# Side-chain swaps in an antibody against a carrier domain

The target is a carrier domain-containing protein from Micromonosporaceae, and the sequence shown may be just one domain of it.

Target sequence: MTDVFHRVRRVIATVAKIPEADIKPENPVTGLANVDSIVLLEVVARTELELGIEIDEEALFGIATVGEFVTACEQQLAEDEKGDNDGTTTQAAPDRAAGDVLRA

The site is mostly helical. It includes a stretch from Arg7 to Val15, another from Glu42 into the loop at Gly52, and an acidic patch around Asp80 and Asp84.

The binder is an antibody Fv with a heavy chain (HC) and a light chain (LC).

Starting sequences: VH: EVQLVESGGSVVQPGRALRLSCAASGITFSRYVMYWVRQAPGKGLEWLGVISRGGTTKYYADSVKGRFTISRDNSKNTLYLQMNSLRIEDTAVYYCAKNIRIGGIQVDGLDVWGQGTTVTVSS VL: QSVLTQPRSVSGSPGQSVTISCTGTSSDGGGLESVSWYQQHPGKAPKFMIYDDSKRHSGVPDRFSGSKSGNTASLIISGLQAEDEADYYCSSLDANFNEVFGGGTQLTVL

Folding the sequences together gives this model.
Amino acid sequence: MTDVFHRVRRVIATVAKIPEADIKPENPVTGLANVDSIVLLEVVARTELELGIEIDEEALFGIATVGEFVTACEQQLAEDEKGDNDGTTTQAAPDRAAGDVLRA
Amino acid sequence: EVQLVESGGSVVQPGRALRLSCAASGITFSRYVMYWVRQAPGKGLEWLGVISRGGTTKYYADSVKGRFTISRDNSKNTLYLQMNSLRIEDTAVYYCAKNIRIGGIQVDGLDVWGQGTTVTVSS
Amino acid sequence: QSVLTQPRSVSGSPGQSVTISCTGTSSDGGGLESVSWYQQHPGKAPKFMIYDDSKRHSGVPDRFSGSKSGNTASLIISGLQAEDEADYYCSSLDANFNEVFGGGTQLTVL
Repeated sequence: MTDVFHRVRRVIATVAKIPEADIKPENPVTGLANVDSIVLLEVVARTELELGIEIDEEALFGIATVGEFVTACEQQLAEDEKGDNDGTTTQAAPDRAAGDVLRA
Repeated sequence: EVQLVESGGSVVQPGRALRLSCAASGITFSRYVMYWVRQAPGKGLEWLGVISRGGTTKYYADSVKGRFTISRDNSKNTLYLQMNSLRIEDTAVYYCAKNIRIGGIQVDGLDVWGQGTTVTVSS
Repeated sequence: QSVLTQPRSVSGSPGQSVTISCTGTSSDGGGLESVSWYQQHPGKAPKFMIYDDSKRHSGVPDRFSGSKSGNTASLIISGLQAEDEADYYCSSLDANFNEVFGGGTQLTVL
């Protein structure tokens, strides 16, 4: 599962007020519980904020599934990738093994 | 060097309006989601709201919803906070901040903050 | 309406380690999402330290580390130095996808 998928799934779950586990790439966007046209507009707006992108309206045409929406977001991120890199070092902060995450 | 500089803070009476500005330099401003955060004297940080890169999507904290409006002018590299119906409890230092991008990907985090501008609401 | 709870103050001596906790409410059915940590010296703007629970921002010394387990995040400062005396804030997203800050923790280096 892509990092973009997880972030989009969280947005959909939050806006539609449904469990993340109910949201899969193959799901039709309009087949998700509580999702109507107003909720979809909110999902797009929140996704743009979450990912820091502007989704081209033409890229939304013909999107039927969650996975297709995620792909559109990924394409927009790739178009933006020549943008700024805010000084993150190649020595990223350590990801601790699961056994270390419980330190107080 | 990336810099954010707030301006427009002053002393005003309750019920009045004030407009704050946040000038950005050293970045392509239009690529960043922007935030306003305030801090009352001796208190913690309070998130006020967020505006999308294009300025069309905005969300606000309940404490300011309906009274404050965030806007931006990407051609001037400037973020704005219009504050209406000011109250004594709006007295604070007001910060603008930008979202961090790592490898062209936005993640949660406010990596650059302005120095703040002070708003005092008193009778 | 999420709340991030931090201790009001912590203290330590130079060279020691301290831990600052940040506990989210479970009222929205979730643990903490993507936790960030900020340092603020008196009269200064907050400084971004830790993101995504445990990743250090560029230029942050190795003695600052973050972790998260369930509904509690921790900022760990080892090898305390006098300049570490500051206020520390955690932040995360609430159930409405809005940012929320913890109440802040005053670190005193004795």

Numbering runs sequentially along each chain rather than by an antibody scheme. Binder residues carry HC or LC, and unprefixed residues are the target's. All structures and binding outcomes here are computed, not measured. Each candidate is built on and compared with the current lead, initially the starting design.

## HC G103H + G104L

Q: In CDR-H3, HC Gly103 grazes Glu81 and Asn85, and HC Gly104 grazes Leu77 and Asp84. What happens when both gain side chains?

A: The predicted loss is large, and the lead stands. No reliable binding geometry emerges, so contacts cannot explain it. Replacing adjacent glycines together may crowd or stiffen the loop.

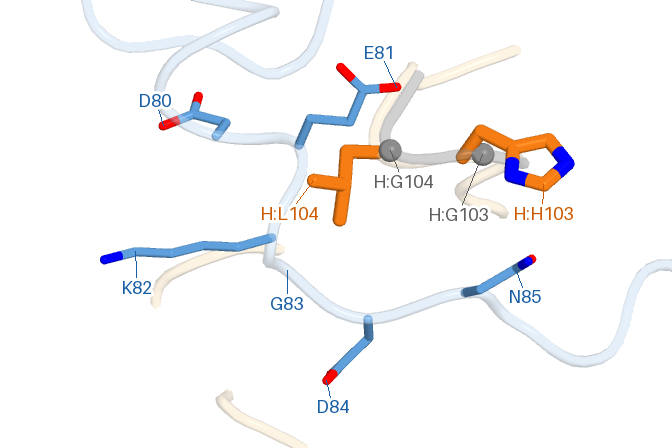
HC G103H + G104L overlaid on the earlier design's pose near Glu81, Asp84 and Asn85, with old side chains gray, new ones orange and target residues blue. These views use one predicted model apiece and draw its polar contacts as dashes; the text follows the consensus of the predictions, so the two can differ.

## HC R101K + D108H

Q: HC Arg101 hydrogen-bonds to Asp86 and the Gly52 backbone, while HC Asp108 has no steady partner. How do these CDR-H3 swaps fare?

A: The candidate ranks higher and becomes the current lead. The binder repositions, HC Lys101 only brushes Gly52, and HC His108 hydrogen-bonds to Glu50. Trading a carboxylate for a donor near Glu50 plausibly helps, though neither swap is tested alone.

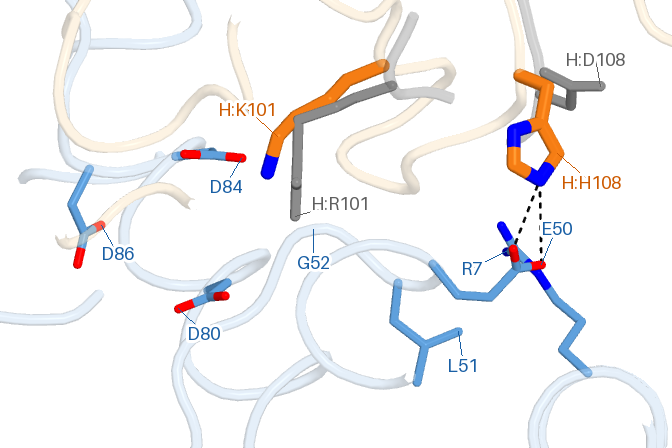
HC R101K + D108H with Glu50, Gly52 and Asp86.

## HC S52V + T57I

Q: In CDR-H2, HC Ser52 rests against Leu49, and HC Thr57 against Ala45 and Leu49. Does this patch suit greasier side chains?

A: Predicted affinity falls, so the lead stays. In an altered pose, HC Val52 still meets Leu49, but HC Ile57 keeps only Ala45. The extra bulk may fit poorly around Leu49.

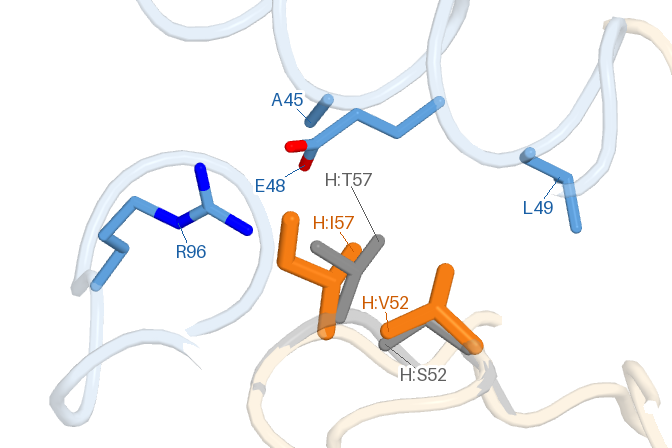
HC S52V + T57I near Ala45 and Leu49, with the old binder overlaid on the new pose.

## HC R31D + Q106W

Q: HC Arg31, in CDR-H1, salt-bridges Asp80 and Asp84 and bonds to the Asp80 backbone. HC Gln106, in CDR-H3, lies against Leu51 and Gly52 and hydrogen-bonds to Arg7 and the Leu49 and Glu50 backbones. What do aspartate and tryptophan do here?

A: The candidate underperforms badly in silico and is dropped. Its placement is too uncertain to read. Aspartate would likely repel the acidic patch, and tryptophan may not fit the glutamine's niche, so either could be responsible.

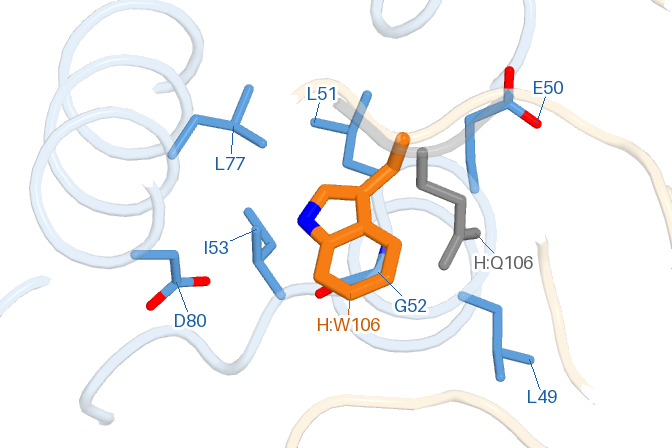
HC Q106W with Leu49, Glu50, Leu51 and Gly52.

## HC S52T + K101R

Q: HC Ser52 touches Leu49, and HC Lys101 skims Gly52. What follows from adding a methyl to one and restoring arginine at the other?

A: The modelled interaction gets weaker, and the lead holds. HC Thr52 keeps Leu49 and HC Arg101 regains the Gly52 backbone bond. But the binder moves: HC Thr57 leaves Leu49, and HC Arg31 loses its Asp80 backbone bond. Threonine is branched like valine, hinting that HC position 52 has little room, though the arginine may contribute.

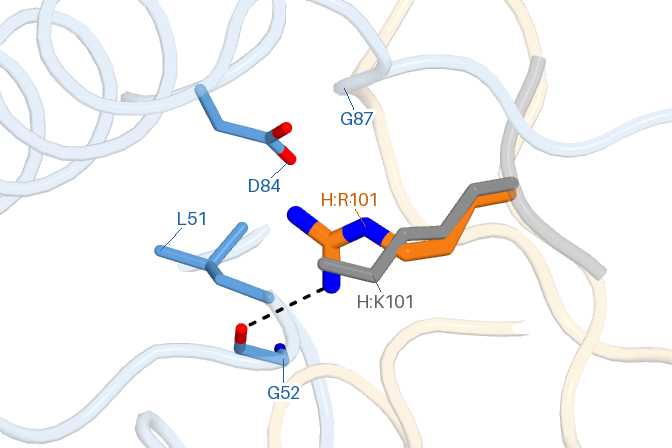
HC K101R with Leu51, Gly52 and Asp84.

## HC G54K + LC F97Y

Q: HC Gly54, in CDR-H2, bonds through its backbone to Glu54. LC Phe97, in CDR-L3, nestles among Arg10, Val11, Thr14 and Arg46. What do an added amine and hydroxyl bring?

A: The ranking is about the same, and the lead remains. HC Lys54 keeps the backbone bond and leans on Glu54, while LC Tyr97 adds hydrogen bonds with Glu50 and Arg46. These may only repay the cost of shedding water.

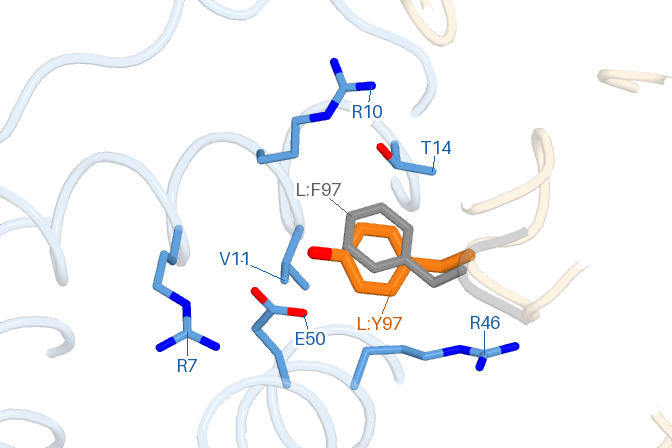
LC F97Y with Arg10, Val11, Thr14, Arg46 and Glu50.

## HC G104L + LC N96V

Q: HC Gly104 now has no lasting contact, and LC Asn96, in CDR-L3, bonds through its backbone to Arg46. How do hydrophobic replacements fare?

A: Predicted affinity holds level, so neither swap is kept. The pose adjusts, HC Leu104 settles against Glu81 and Asp84, and LC Val96 retains the backbone bond. Leucine is tolerated here, so the first candidate's loss probably involved HC His103 or the combination.

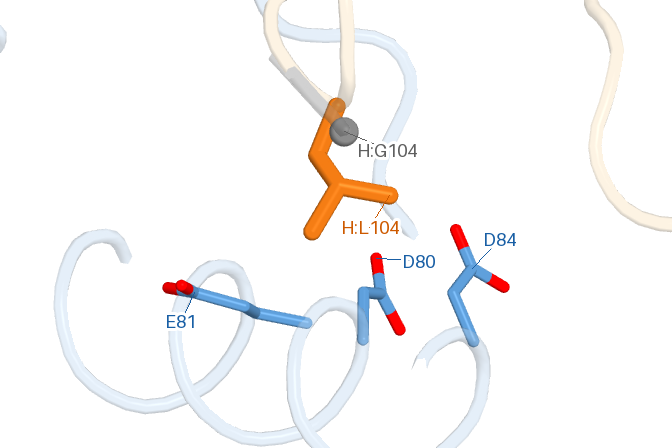
HC G104L with Asp80, Glu81 and Asp84.

## HC R31Y + Y59N

Q: HC Arg31 pairs with Asp80 and Asp84. HC Tyr59, in CDR-H2, hydrogen-bonds to Glu42 and covers Arg46 and Leu49. What happens with tyrosine and asparagine in their places?

A: This candidate ranks lower and is set aside. HC Tyr31 contacts Gly83 and Asp84 without salt bridges, HC Asn59 scarcely reaches Arg46, and the displaced binder loses the bond from HC His108 to Glu50. Lost charge pairing is a likely cause, though the swaps cannot be separated.

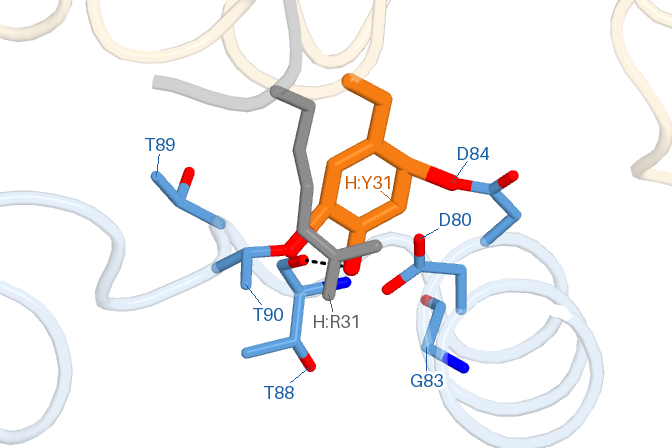
HC R31Y with Asp80, Gly83 and Asp84.

## HC I51L + LC L93Q

Q: HC Ile51, in CDR-H2, glances off Leu49, and LC Leu93, in CDR-L3, off Arg10 and Glu50. What do an isomer and an amide change?

A: There is no clear predicted gain or loss, and the lead stays. Despite some repositioning, HC Leu51 still only skims Leu49, and LC Gln93 only Glu50. Both seem peripheral in this pose.

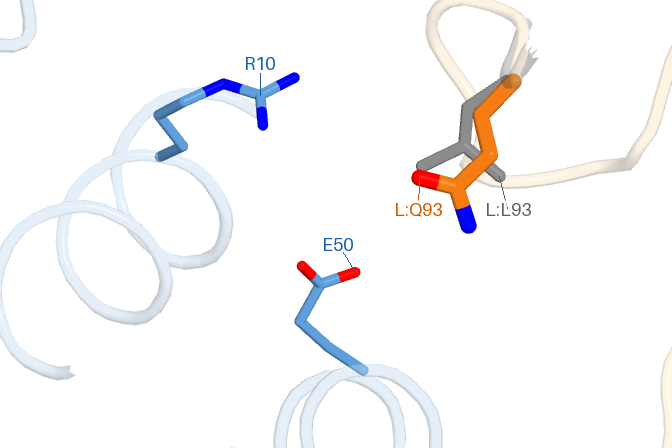
LC L93Q with Arg10 and Glu50.

## HC T57N + LC L93A

Q: HC Thr57 sits on Ala45 and Leu49, while LC Leu93 just reaches Arg10 and Glu50. How do asparagine and alanine compare?

A: They perform much like the lead in silico and are not kept. With the binder resettled, HC Asn57 preserves both contacts and hydrogen-bonds to Glu48, while LC Ala93 has no steady partner. The leucine apparently contributes little, unless the new bond masks its loss.

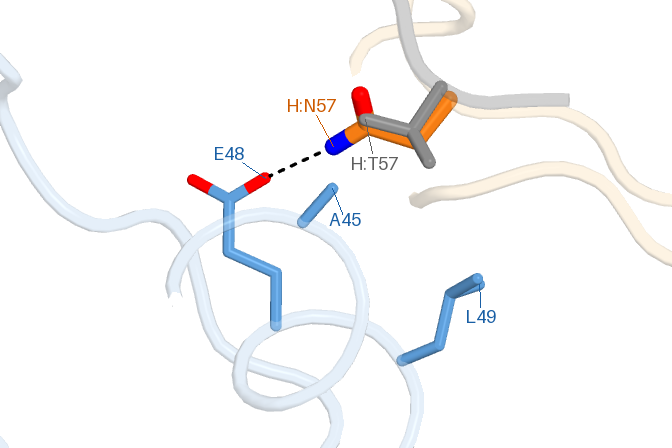
HC T57N with Ala45, Glu48 and Leu49.

## LC L93Q + F97L

Q: LC Leu93 lightly contacts Arg10 and Glu50, and LC Phe97 lies among Arg10, Val11, Thr14 and Arg46. What happens when both change?

A: Predicted affinity rises, making this the current lead. LC Gln93 hydrogen-bonds to Arg10. LC Leu97 leaves Arg10, keeps its other neighbours and adds a backbone bond to Arg46. As the binder resettles, HC Arg31 gives up its Asp80 backbone bond. The same glutamine brought no gain alongside LC Phe97, so the smaller leucine may free Arg10 for it.

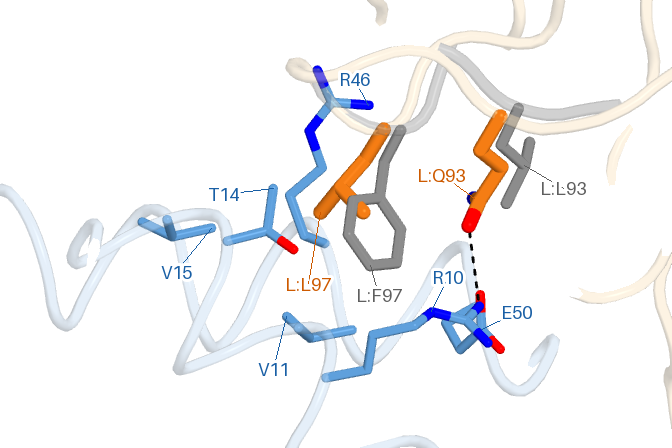
LC L93Q + F97L with Arg10, Val11, Thr14 and Arg46.

## HC I105L + Q106R

Q: In CDR-H3, HC Ile105 brushes Arg7, and HC Gln106 engages Arg7 and the stretch from Leu49 to Gly52. What do leucine and arginine offer?

A: The modelled interaction is about as strong as before, so the lead stands. HC Leu105 meets Leu51 and Leu77. HC Arg106 keeps the glutamine's bonds and adds a Glu50 salt bridge and a Leu51 backbone bond. However, it sits near the positive Arg7, and LC Asn98 loses its bond to Arg46, so the effects may cancel.

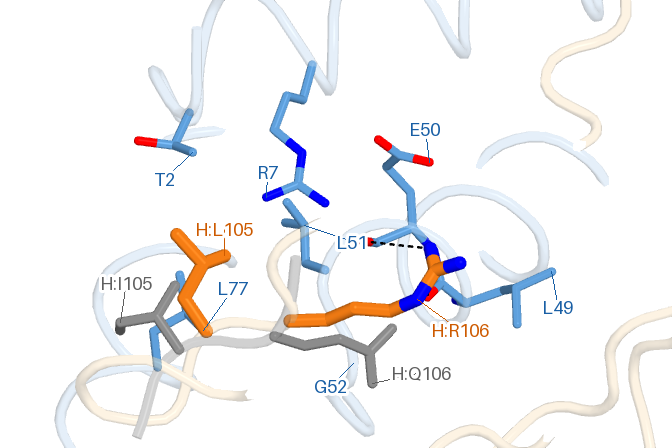
HC I105L + Q106R with Arg7, Glu50, Leu51 and Leu77.

## HC I102V + Q106R

Q: HC Ile102, in CDR-H3, has no stable contact, while HC Gln106 bonds to Arg7, Leu49 and Glu50. How does arginine fare with this partner swap?

A: The candidate ranks level with the lead, which stays. HC Val102 remains unengaged, HC Arg106 again sits between Glu50 and Arg7, and the LC Asn98 bond is again lost. Unchanged HC Ile105 now reaches Leu51 and Leu77, so those contacts do not require leucine.

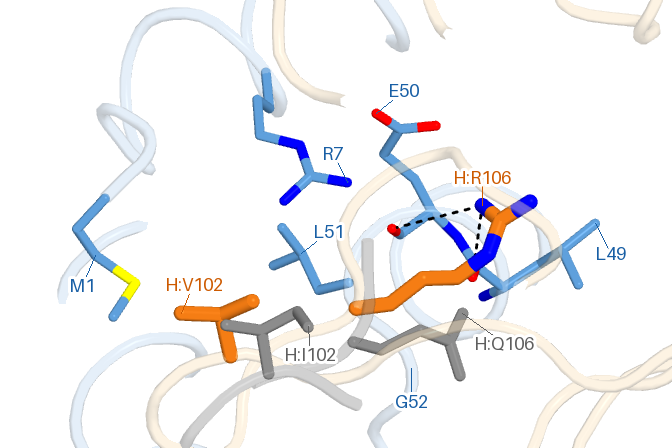
HC I102V + Q106R with Arg7, Glu50 and Leu51.

## HC T28S + Y59E

Q: HC Thr28, in CDR-H1, has no regular partner, and HC Tyr59 now rests on Arg46 and Leu49. What comes of serine and glutamate?

A: Predicted affinity hardly moves, and neither is adopted. HC Ser28 stays unengaged. HC Glu59 salt-bridges Arg46, but the pose changes, and both it and HC Val33 lose Leu49. Charge pairing seems to substitute for hydrophobic contact.

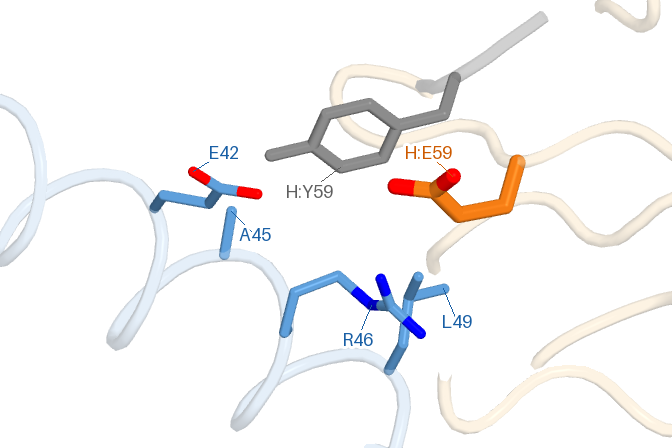
HC Y59E with Glu42, Arg46 and Leu49.

## HC G54S + Q106R

Q: HC Gly54 holds Glu54 through its backbone, and HC Gln106 spans Arg7 and Leu49 to Gly52. What do serine and arginine do together?

A: The result is a tie in silico, leaving the lead in place. The binder moves, but HC Ser54 keeps the backbone bond and HC Arg106 repeats its contacts. The LC Asn98 bond survives this time, so repulsion from Arg7 is the more consistent explanation for the unrewarded salt bridge.

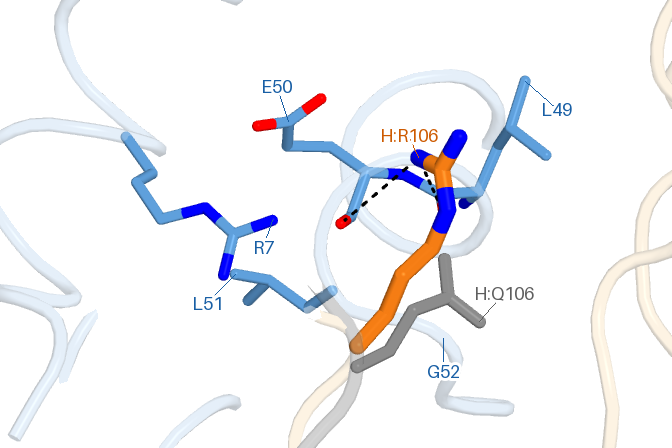
HC Q106R with Arg7, Leu49, Glu50 and Gly52.

## HC G103R + LC N96M

Q: HC Gly103 grazes Glu81, and LC Asn96 bonds through its backbone to Arg46. What do longer side chains do?

A: The ranking is essentially unchanged, and the lead is retained. HC Arg103 only grazes Glu81 too, and LC Met96 keeps the backbone bond. Neither side chain appears to find a useful partner.

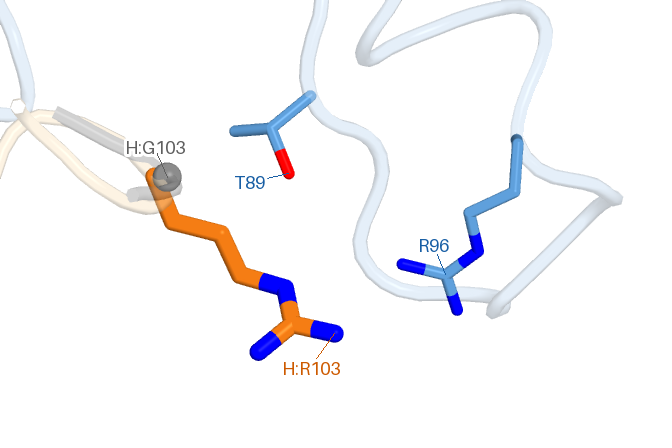
HC G103R near Thr89 and Arg96, with the old binder overlaid on the new pose.

## The final design

The best design carries HC R101K + D108H and LC L93Q + F97L. It ranks far higher than the start, with a confidently modelled interface.

Final sequences: VH: EVQLVESGGSVVQPGRALRLSCAASGITFSRYVMYWVRQAPGKGLEWLGVISRGGTTKYYADSVKGRFTISRDNSKNTLYLQMNSLRIEDTAVYYCAKNIKIGGIQVHGLDVWGQGTTVTVSS VL: QSVLTQPRSVSGSPGQSVTISCTGTSSDGGGLESVSWYQQHPGKAPKFMIYDDSKRHSGVPDRFSGSKSGNTASLIISGLQAEDEADYYCSSQDANLNEVFGGGTQLTVL

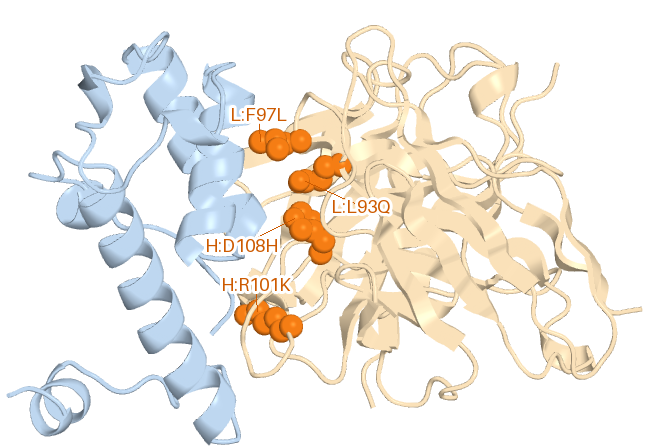
The whole final complex, with the target pale blue, the binder pale orange and side chains that differ from the start as orange spheres.

## What this target wants from a binder

The predictions favor positive charge facing the acidic patch. HC Arg31 pairs with Asp80 and Asp84, HC Arg53 with Asp80, and HC Lys101 with Asp84. Near Glu50 they favor polar donors: histidine at HC 108 and glutamine at HC 106, where arginine does about as well.

Leu49 is covered by HC Val33, Val50, Thr57 and Tyr59, and the small serine is preferred at HC 52. On the light chain, the favored pairing is a compact hydrophobe at LC 97, against Val11, Thr14 and Arg46, with an amide at LC 93 for Arg10. HC 54 and LC 96 bond through their backbones and tolerate varied side chains.

Since swaps came in pairs, the cautions are inferences. The predictions argue against removing the positive charge at HC 31, branching at HC 52, tryptophan at HC 106, and histidine with leucine at HC 103 and 104. Added contacts alone often bring no predicted gain, particularly when they displace others or bring like charges together.